Student: The target is an FeS cluster biogenesis domain-containing protein from Lactobacillales.

Target sequence: MDLHITPTAAARFPEGHDLYILTSNDGSNQFSSAAGCCMIGERFLITPIDEPLDPYNELVSSNQFTFFTSTYDQMFLTGHLILDVHPTSGTLILKNESGYLDTNLLLESSPQLKQTNA

Starting nanobody, numbered sequentially along the chain: QVQLVESGGGVVQPGRSLRLSCAASGSISNLFSMGWYRQAPGKQRELVASIRPSNGGTNYADSVKGRFTISRDNSKNTMYLQMNSLKPEDTAVYYCYALAYELDYYGKEKLKRYWGQGTQVTVSS

The two are predicted to dock like this:
Amino acid sequence: MDLHITPTAAARFPEGHDLYILTSNDGSNQFSSAAGCCMIGERFLITPIDEPLDPYNELVSSNQFTFFTSTYDQMFLTGHLILDVHPTSGTLILKNESGYLDTNLLLESSPQLKQTNA
Amino acid sequence: QVQLVESGGGVVQPGRSLRLSCAASGSISNLFSMGWYRQAPGKQRELVASIRPSNGGTNYADSVKGRFTISRDNSKNTMYLQMNSLKPEDTAVYYCYALAYELDYYGKEKLKRYWGQGTQVTVSS
């Protein structure tokens, strides 16, 4: 799978970072929590990183930045991905050939590590 | 198979310097980054410094910024960590690592991590 980031979506990214993780926002990883997420459409998150770390060893070919994901996340991230801004709501959206994967993708300005499993 | 070999560790007094070297025993193609992790007793392994061969970009842990310098010879798979103004808190086993792209069973590019065996750095009087 690959990722195309529209110019409008790219403008939302924090300055000073070129490496990112695209991962599930379901508490299965060191960047998310299973505690009490009640927001609709926050199924995935993007967070900057300084150096790739386990289990995020899968390169996502993209037109901007360098993205990594995990083998687990590839179960849900399939096809030709487009990251865009929703024209009405202004939220970040992730879609593929089959439709929307996320209508309110969470983009973090700095990593919020919960716990490493290393 | 590629093996990384660290050298230059030892026992030094606070305020002194050490230079670590990391040499690859084979050829690493499609190298993404190289660097150093360290692990003190009872603590998790932490990134110290990294360098990306493609653009020379470097990254440092906040605890070593201004004191440590990572460098790499562009023509070689050898890198160095110059450690100045060493403190007792820098005592740890230092691990060289490399990240390279490799194809998996399905032909997809995947990062492969190569680790050295580690070299002890002890900062004490």
């Amino acid at each position: 799978m690959d990722l195309h980031i529209t110019p409008t979506a790219a403008a939302r990214f924090p300055e000073g970072h070129d490496l990112y993780i695209l991962t599930s926002n379901d508490g299965s990883n060191q960047f998310s929590s299973a505690a009490g997420c009640c927001m609709i459409g926050e199924r995935f998150l993007i967070t900057p990183i300084d150096e790739p770390l386990d289990p995020y060893n899968e390169l996502v070919s993209s037109n901007q930045f360098t993205f990594f994901t995990s083998t687990y996340d590839q179960m849900f991230l399939t096809g030709h991905l487009i990251l865009d801004v929703h024209p009405t709501s202004g939220t970040l959206i992730l879609k593929n050939e089959s439709g929307y994967l996320d209508t309110n993708l969470l983009l973090e300005s700095s990593p919020q590590l919960k716990q490493t499993n290393a | 198979q590629v093996q990384l070999v660290e050298s230059g560790g030892g026992v030094v007094q606070p305020g002194r310097s050490l230079r670590l070297s990391c040499a690859a025993s084979g050829s690493i193609s499609n190298l993404f980054s190289m660097g150093w992790y360290r692990q003190a007793p009872g603590k998790q392994r932490e990134l110290v410094a990294s360098i990306r061969p493609s653009n020379g970009g470097t990254n440092y842990a906040d605890s070593v910024k201004g004191r440590f310098t990572i460098s790499r010879d562009n023509s070689k798979n050898t890198m160095y960590l110059q450690m100045n103004s060493l403190k007792p808190e820098d005592t740890a086993v230092y691990y060289c690592y490399a990240l390279a792209y490799e194809l998996d069973y399905y032909g997809k590019e995947k990062l492969k991590r190569y680790w050295g065996q580690g070299t002890q750095v002890t900062v004490s009087s």

All structures and binding changes here are a model's predictions, not experimental observations.

How does K110R in the binder look for binding?

Tutor: Very promising: predicted binding improves greatly, and this becomes the best design so far. In CDR3, lysine and arginine both rest against the target's E58 and form a salt bridge with it. Arginine's broader charged group may suit that glutamate better, but the pose also shifts, and the contacts alone don't explain so large a gain.

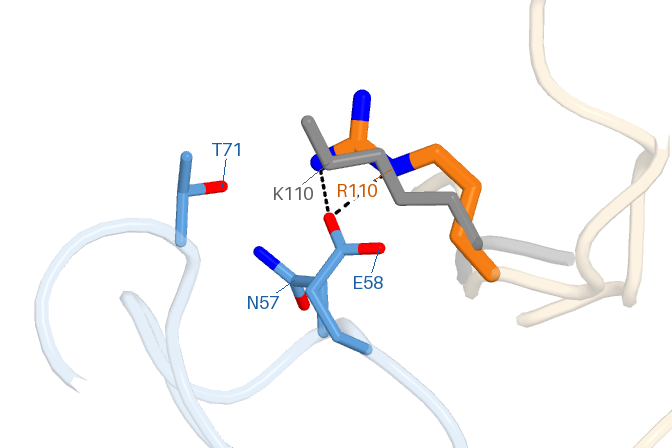
K110R near target N57, E58 and T71, with the old side chain gray, the new one orange and target residues blue. These views use one predicted model apiece and draw its polar contacts as dashes; some don't hold up in repeat predictions, and the text doesn't count them.

Student: Does the S50K+L111I variant gain or lose affinity relative to the best design so far?

Tutor: It is predicted to lose a great deal, and no reliable pose emerges. Before the changes, S50 in CDR2 hydrogen-bonds to target E51, while L111 in CDR3 lies against target P52, N57 and F68. Lysine may be too long for serine's place despite its attractive charge, or isoleucine may fit poorly; this pair cannot tell us which.

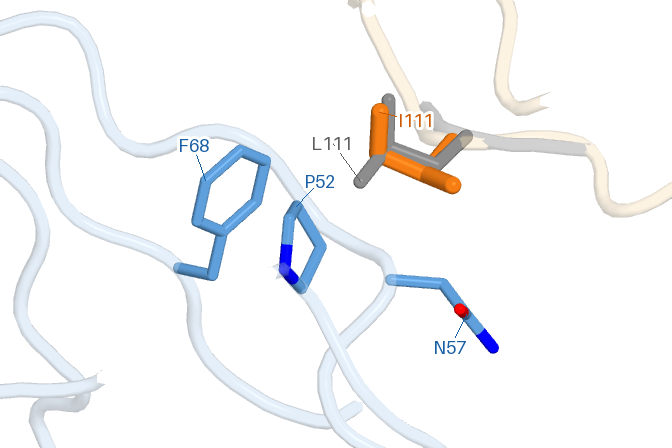
L111I with target P52, N57 and F68.

Student: Would you class R52L+Y97E+L111S as enhancing affinity, reducing it or neutral?

Tutor: Strongly reducing, in the prediction, with no trustworthy pose. R52 in CDR2 gives up the charge that pairs with target D18. In CDR3, Y97 is a hydrogen-bond partner of target E51, which a glutamate would probably repel, and serine offers little of L111's nonpolar surface. Any of these could contribute.

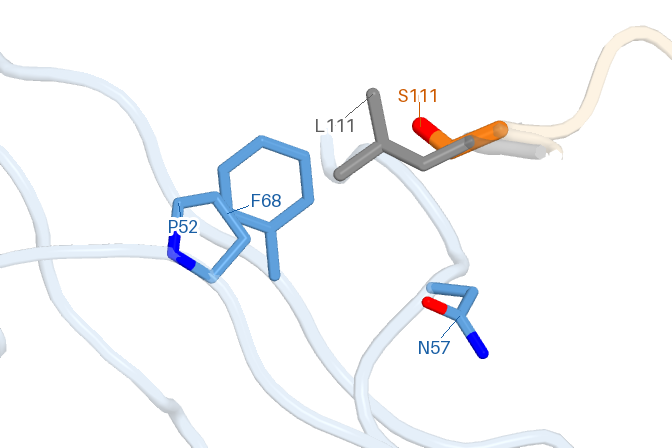
L111S with target P52, N57 and F68, the variant overlaid on the earlier design's pose.

Student: Would L111I+R113K outcompete the best design so far for the target?

Tutor: No, it is expected to lose. I111 keeps leucine's partners, including a hydrogen bond with target N57. But where CDR3's R113 bonds to the target's P52 backbone, D54 and N57, lysine turns toward the D50 backbone, E51 and P52. Binder L99 also loses touch with P52. New hydrogen bonds from binder S33, S50 and R52 apparently don't compensate for the rearrangement.

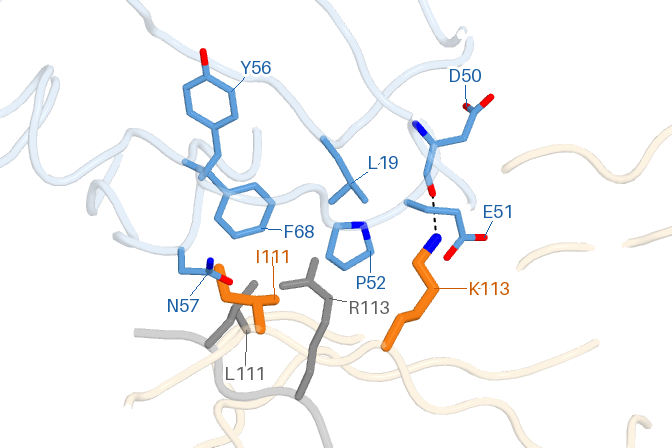
L111I+R113K with target residues including D50, E51, P52, N57 and F68.

Student: Is binding lower or higher after Y97H+E109M+L111R?

Tutor: Much lower, by prediction, and the complex cannot be placed with confidence. Histidine may not reach target E51 as Y97 does, and arginine brings a charge to L111's place beside target P52 and F68. E109, also in CDR3, packs against target L59 and pairs with its backbone, which methionine could in principle do too. The individual effects remain unresolved.

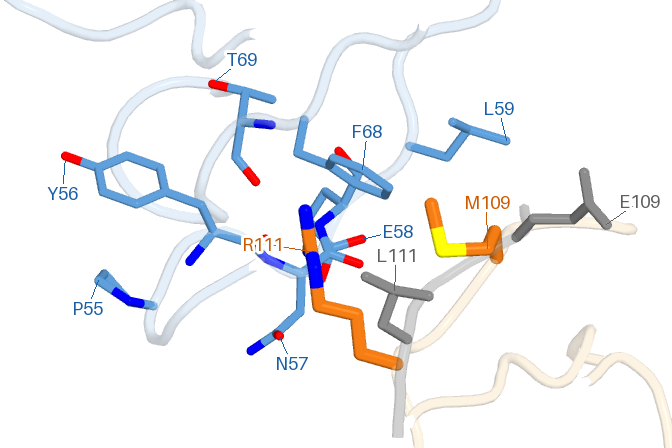
L111R and E109M near target N57, E58, L59 and F68, the variant overlaid on the earlier design's pose.

Student: Tell me whether G57K+E109K leaves binding better or worse.

Tutor: Better, the model predicts, so both changes carry forward. Binder G57 in CDR2 has no stable contact, whereas lysine there forms a salt bridge with target D18. K109 preserves the packing and backbone bond with target L59, and the pose shifts. Added positive charge plausibly suits this acidic surface, though neither change can take the credit alone.

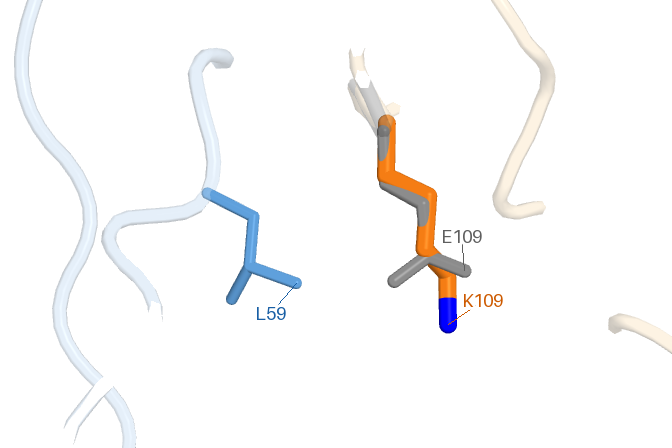
E109K with target L59.

Student: How does I28T+L31I+L99N look?

Tutor: Promising: computed binding improves, making this the best design so far. CDR1 positions 28 and 31 make no lasting contact before or after. In CDR3, N99 keeps leucine's contact with target P52 and adds a hydrogen bond to target E51. Binder F32 also gains contact with target T66, and binder S50 packs against E51. The new hydrogen bond is an appealing explanation, but the three changes come together.

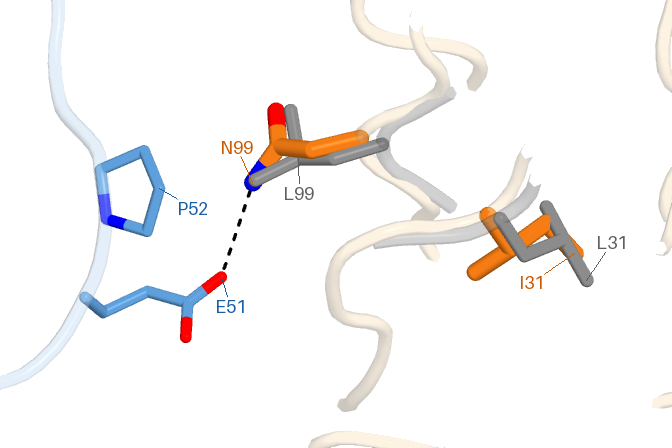
L99N and L31I, with target E51 and P52.

Student: Does F32Y+N99G+Y101W gain or lose affinity?

Tutor: It loses heavily in the prediction. F32 in CDR1 touches target L19, P52, T66 and F68; tyrosine retains only T66. Glycine gives up N99's contacts with target E51 and P52. In CDR3, Y101 lies against target L59 and F68, but tryptophan keeps only L59. The larger rings seem to fit this nonpolar patch poorly, although losing the asparagine could matter as well.

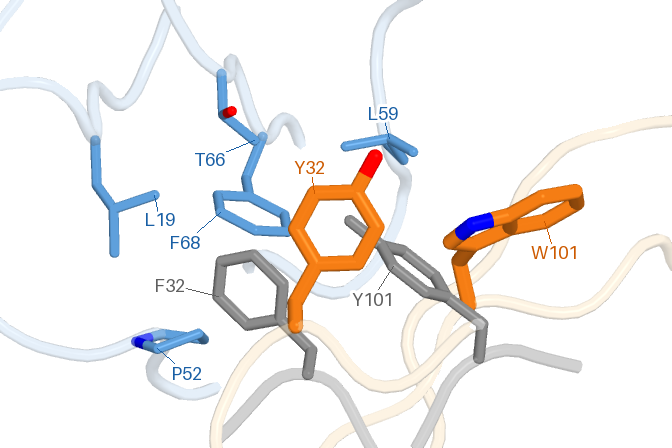
F32Y and Y101W with target L19, P52, L59, T66 and F68.

Student: How would you categorise L103E?

Tutor: Affinity-neutral, as modelled, so it isn't kept. Neither leucine nor glutamate at this CDR3 position engages the target consistently, which probably explains why an added negative charge is tolerated.

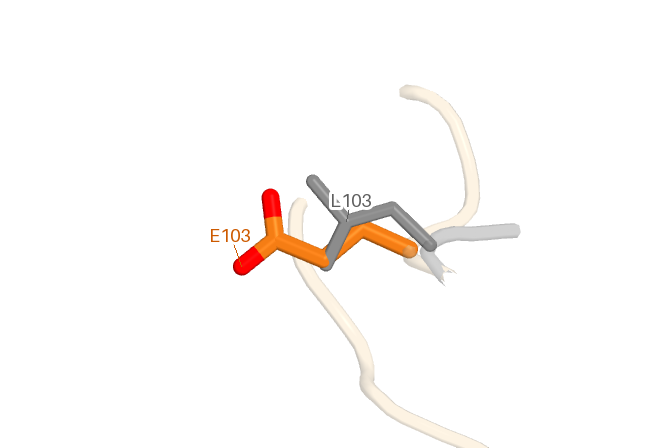
L103E, with no target residue close enough to be drawn.

Student: Would the Y101L variant outcompete the best design so far?

Tutor: Probably not; the predictions have them evenly matched, and Y101 stays. Leucine covers target L59 and F68 just as tyrosine does, suggesting that nonpolar contact matters more here than the ring or hydroxyl. Binder N99's packing on target P52 and R113's bond to the P52 backbone both disappear without evident cost.

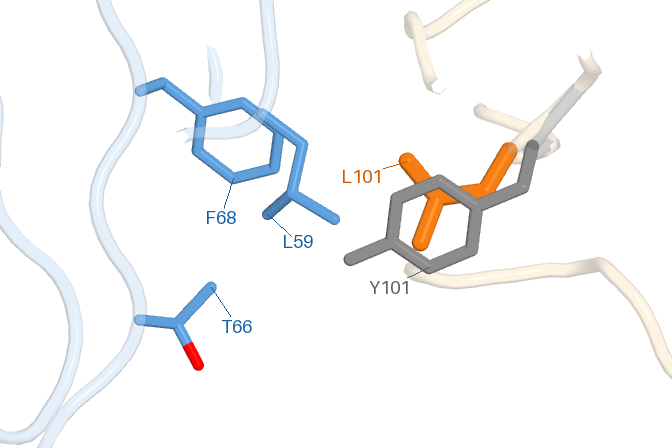
Y101L with target L59, T66 and F68.

Student: Is binding lower or higher after N99D+Y101H+K109S?

Tutor: Predicted binding is far lower, with no dependable pose. Aspartate replaces a hydrogen-bond donor to target E51 with a like charge. Histidine is more polar than Y101 against target L59 and F68, and serine drops K109's charge and much of the side chain available to pack on L59. Repulsion from E51 is a reasonable suspect, but it isn't isolated.

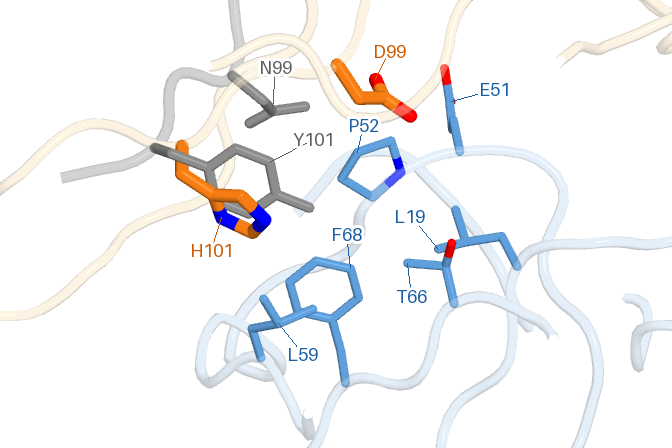
Y101H and N99D with target residues including E51, P52, L59 and F68, the binder's side chains shown before and after.

Student: Does Y101L+D104T+Y106T leave binding better or worse?

Tutor: Neither; computed binding is about equal, so none is kept. L101 again covers target L59 and F68. Further along CDR3, T104 removes a negative charge near target E58, and position 106 stays clear of the target. Binder N55 gains a hydrogen bond to target D18 and R110 touches target N57, while N99 and R113 lose their P52 contacts. Relieving the apparent repulsion brings no net benefit in this combination.

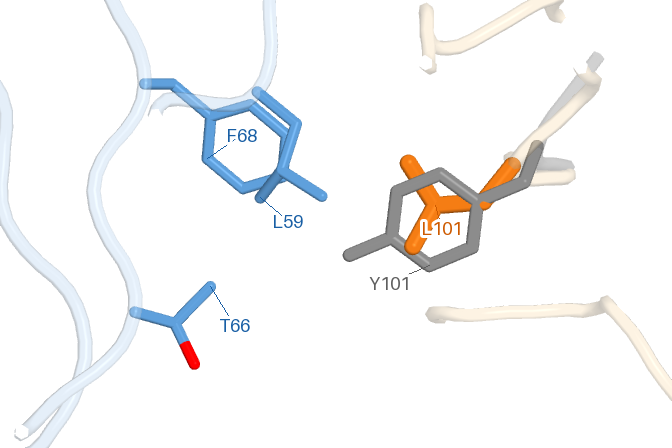
Y101L with target L59, T66 and F68.

Student: How does R52Y+L111I look for binding?

Tutor: Very poor: predicted binding deteriorates sharply, and no convincing pose remains. Tyrosine cannot reproduce R52's salt bridge with target D18. Isoleucine branches closer to the backbone than leucine, which may disturb the fit against target P52, N57 and F68. Every variant so far that replaces either binder residue does worse, though always alongside other changes.

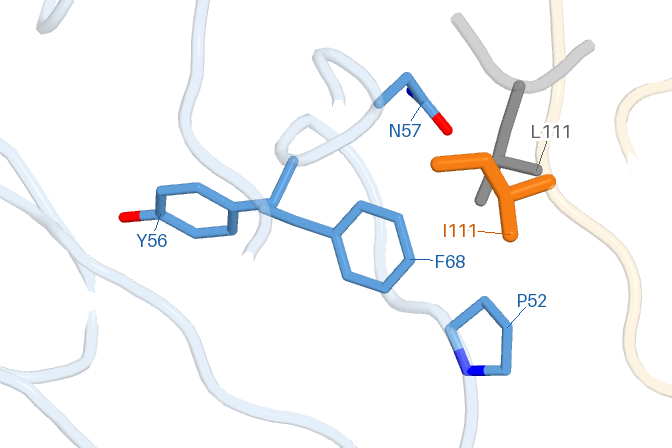
L111I with target P52, Y56, N57 and F68.

Student: Does Y101L+L103E gain or lose affinity?

Tutor: Neither, according to the model, and the best design so far stands. L101 keeps target L59 but here loses F68, E103 remains out of contact, and binder N99 no longer packs on target P52. Two changes that are neutral separately are also neutral together.

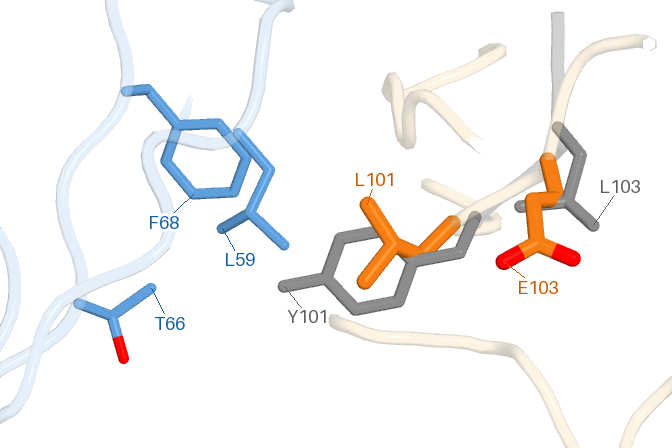
Y101L+L103E, with target L59, T66 and F68.

Student: Is S54D enhancing, reducing or neutral?

Tutor: Neutral in the prediction, and not carried forward. This CDR2 position has no persistent target contact as serine or aspartate. Binder N99's packing on target P52 drops out again, so that contact seems dispensable.

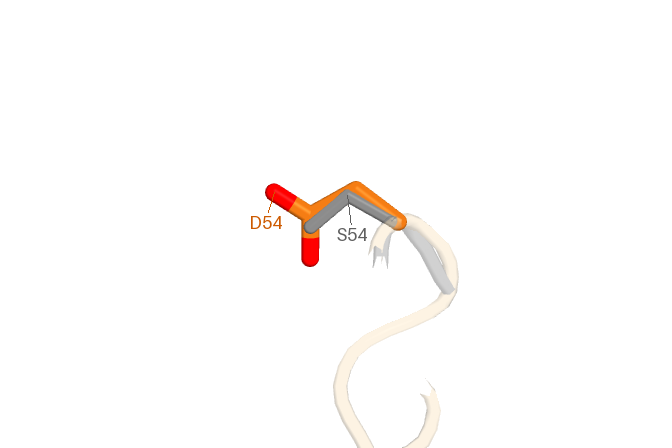
S54D, with no target residue near enough to be drawn.

Student: Would S33Y+R52Y+N55R outcompete the best design so far?

Tutor: No, it is expected to lose badly, and its pose is uncertain. S33 in CDR1 hydrogen-bonds to target E51, where a tyrosine may be too bulky. R52Y again removes the charge that pairs with target D18. N55 in CDR2 only grazes D18, and an arginine there doesn't rescue the combination.

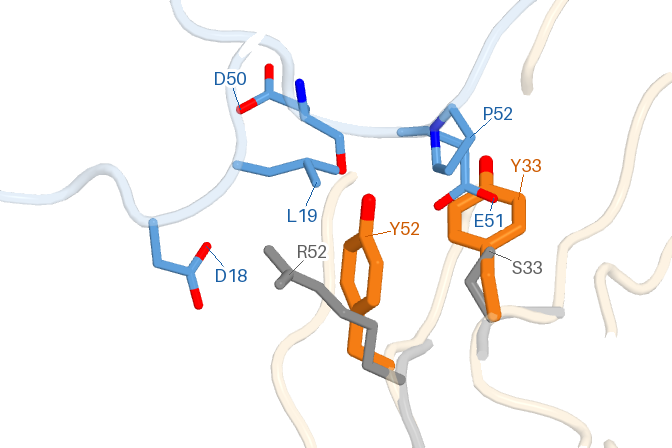
R52Y and S33Y near target D18, L19, D50, E51 and P52, the variant overlaid on the earlier design's pose.

Student: Is binding lower or higher after Y101L+R113K?

Tutor: Essentially the same, as computed, so neither change is kept. L101 contacts target L59 and F68. K113 gives up arginine's bond to the target's P52 backbone and just brushes target D54. Binder N55 gains a bond to target D18, while N99 loses its P52 packing. Tolerance of lysine here casts suspicion on L111I in the earlier L111I+R113K pair, although R113 has more contacts to lose in that earlier design.

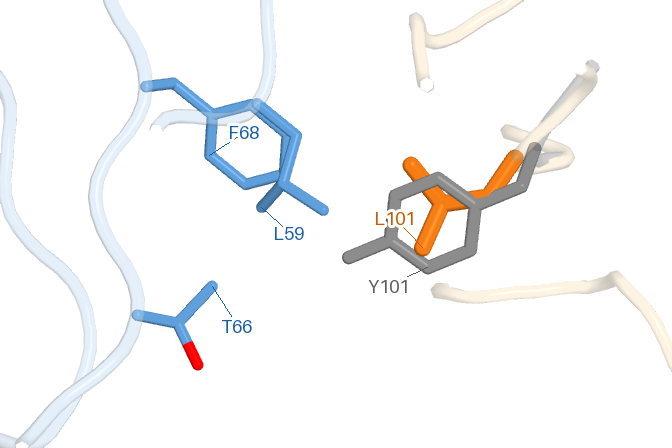
Y101L with target L59, T66 and F68.

Student: Which design comes out best overall?

Tutor: The one carrying I28T+L31I+G57K+L99N+E109K+K110R. It has a confidently modelled interface and is predicted to bind far better than the starting nanobody.

Its sequence: QVQLVESGGGVVQPGRSLRLSCAASGSTSNIFSMGWYRQAPGKQRELVASIRPSNGKTNYADSVKGRFTISRDNSKNTMYLQMNSLKPEDTAVYYCYANAYELDYYGKKRLKRYWGQGTQVTVSS

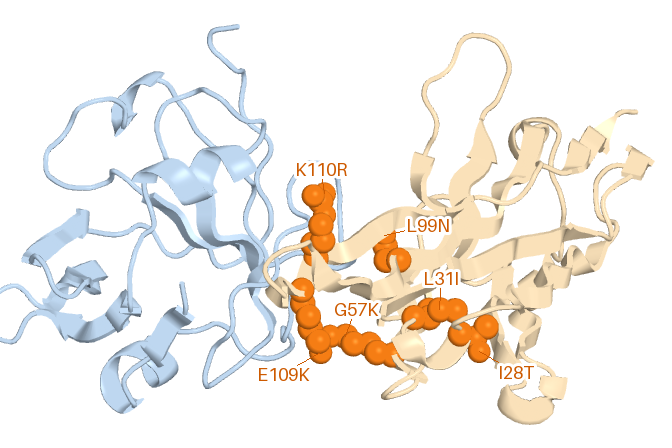
The whole final complex, with the target pale blue, the binder pale orange and side chains that differ from the start as orange spheres.

Student: What does this target want from a binder?

Tutor: The predictions favor positive charges and hydrogen-bond donors arranged around a nonpolar center. Arginine at binder position 110, facing target E58, has the clearest support, since that change helps on its own. R52 and K57 pair with target D18, while S33, S50, Y97 and N99 surround target E51 with uncharged donors.

For the target's nonpolar patch of L19, P52, L59 and F68, the predictions favor keeping F32 and L111, with tyrosine or leucine at 101. Binder K109 and L111 also make backbone hydrogen bonds to target L59 and N57, respectively. Binder positions 54 and 103 tolerate acidic residues, and 113 accepts lysine alongside Y101L.

What seems best avoided is acid beside target E51, extra bulk at binder positions 32, 33 or 50, loss of R52's charge and replacement of L111. Those cautions all come from combined changes, so each is an inference about its position.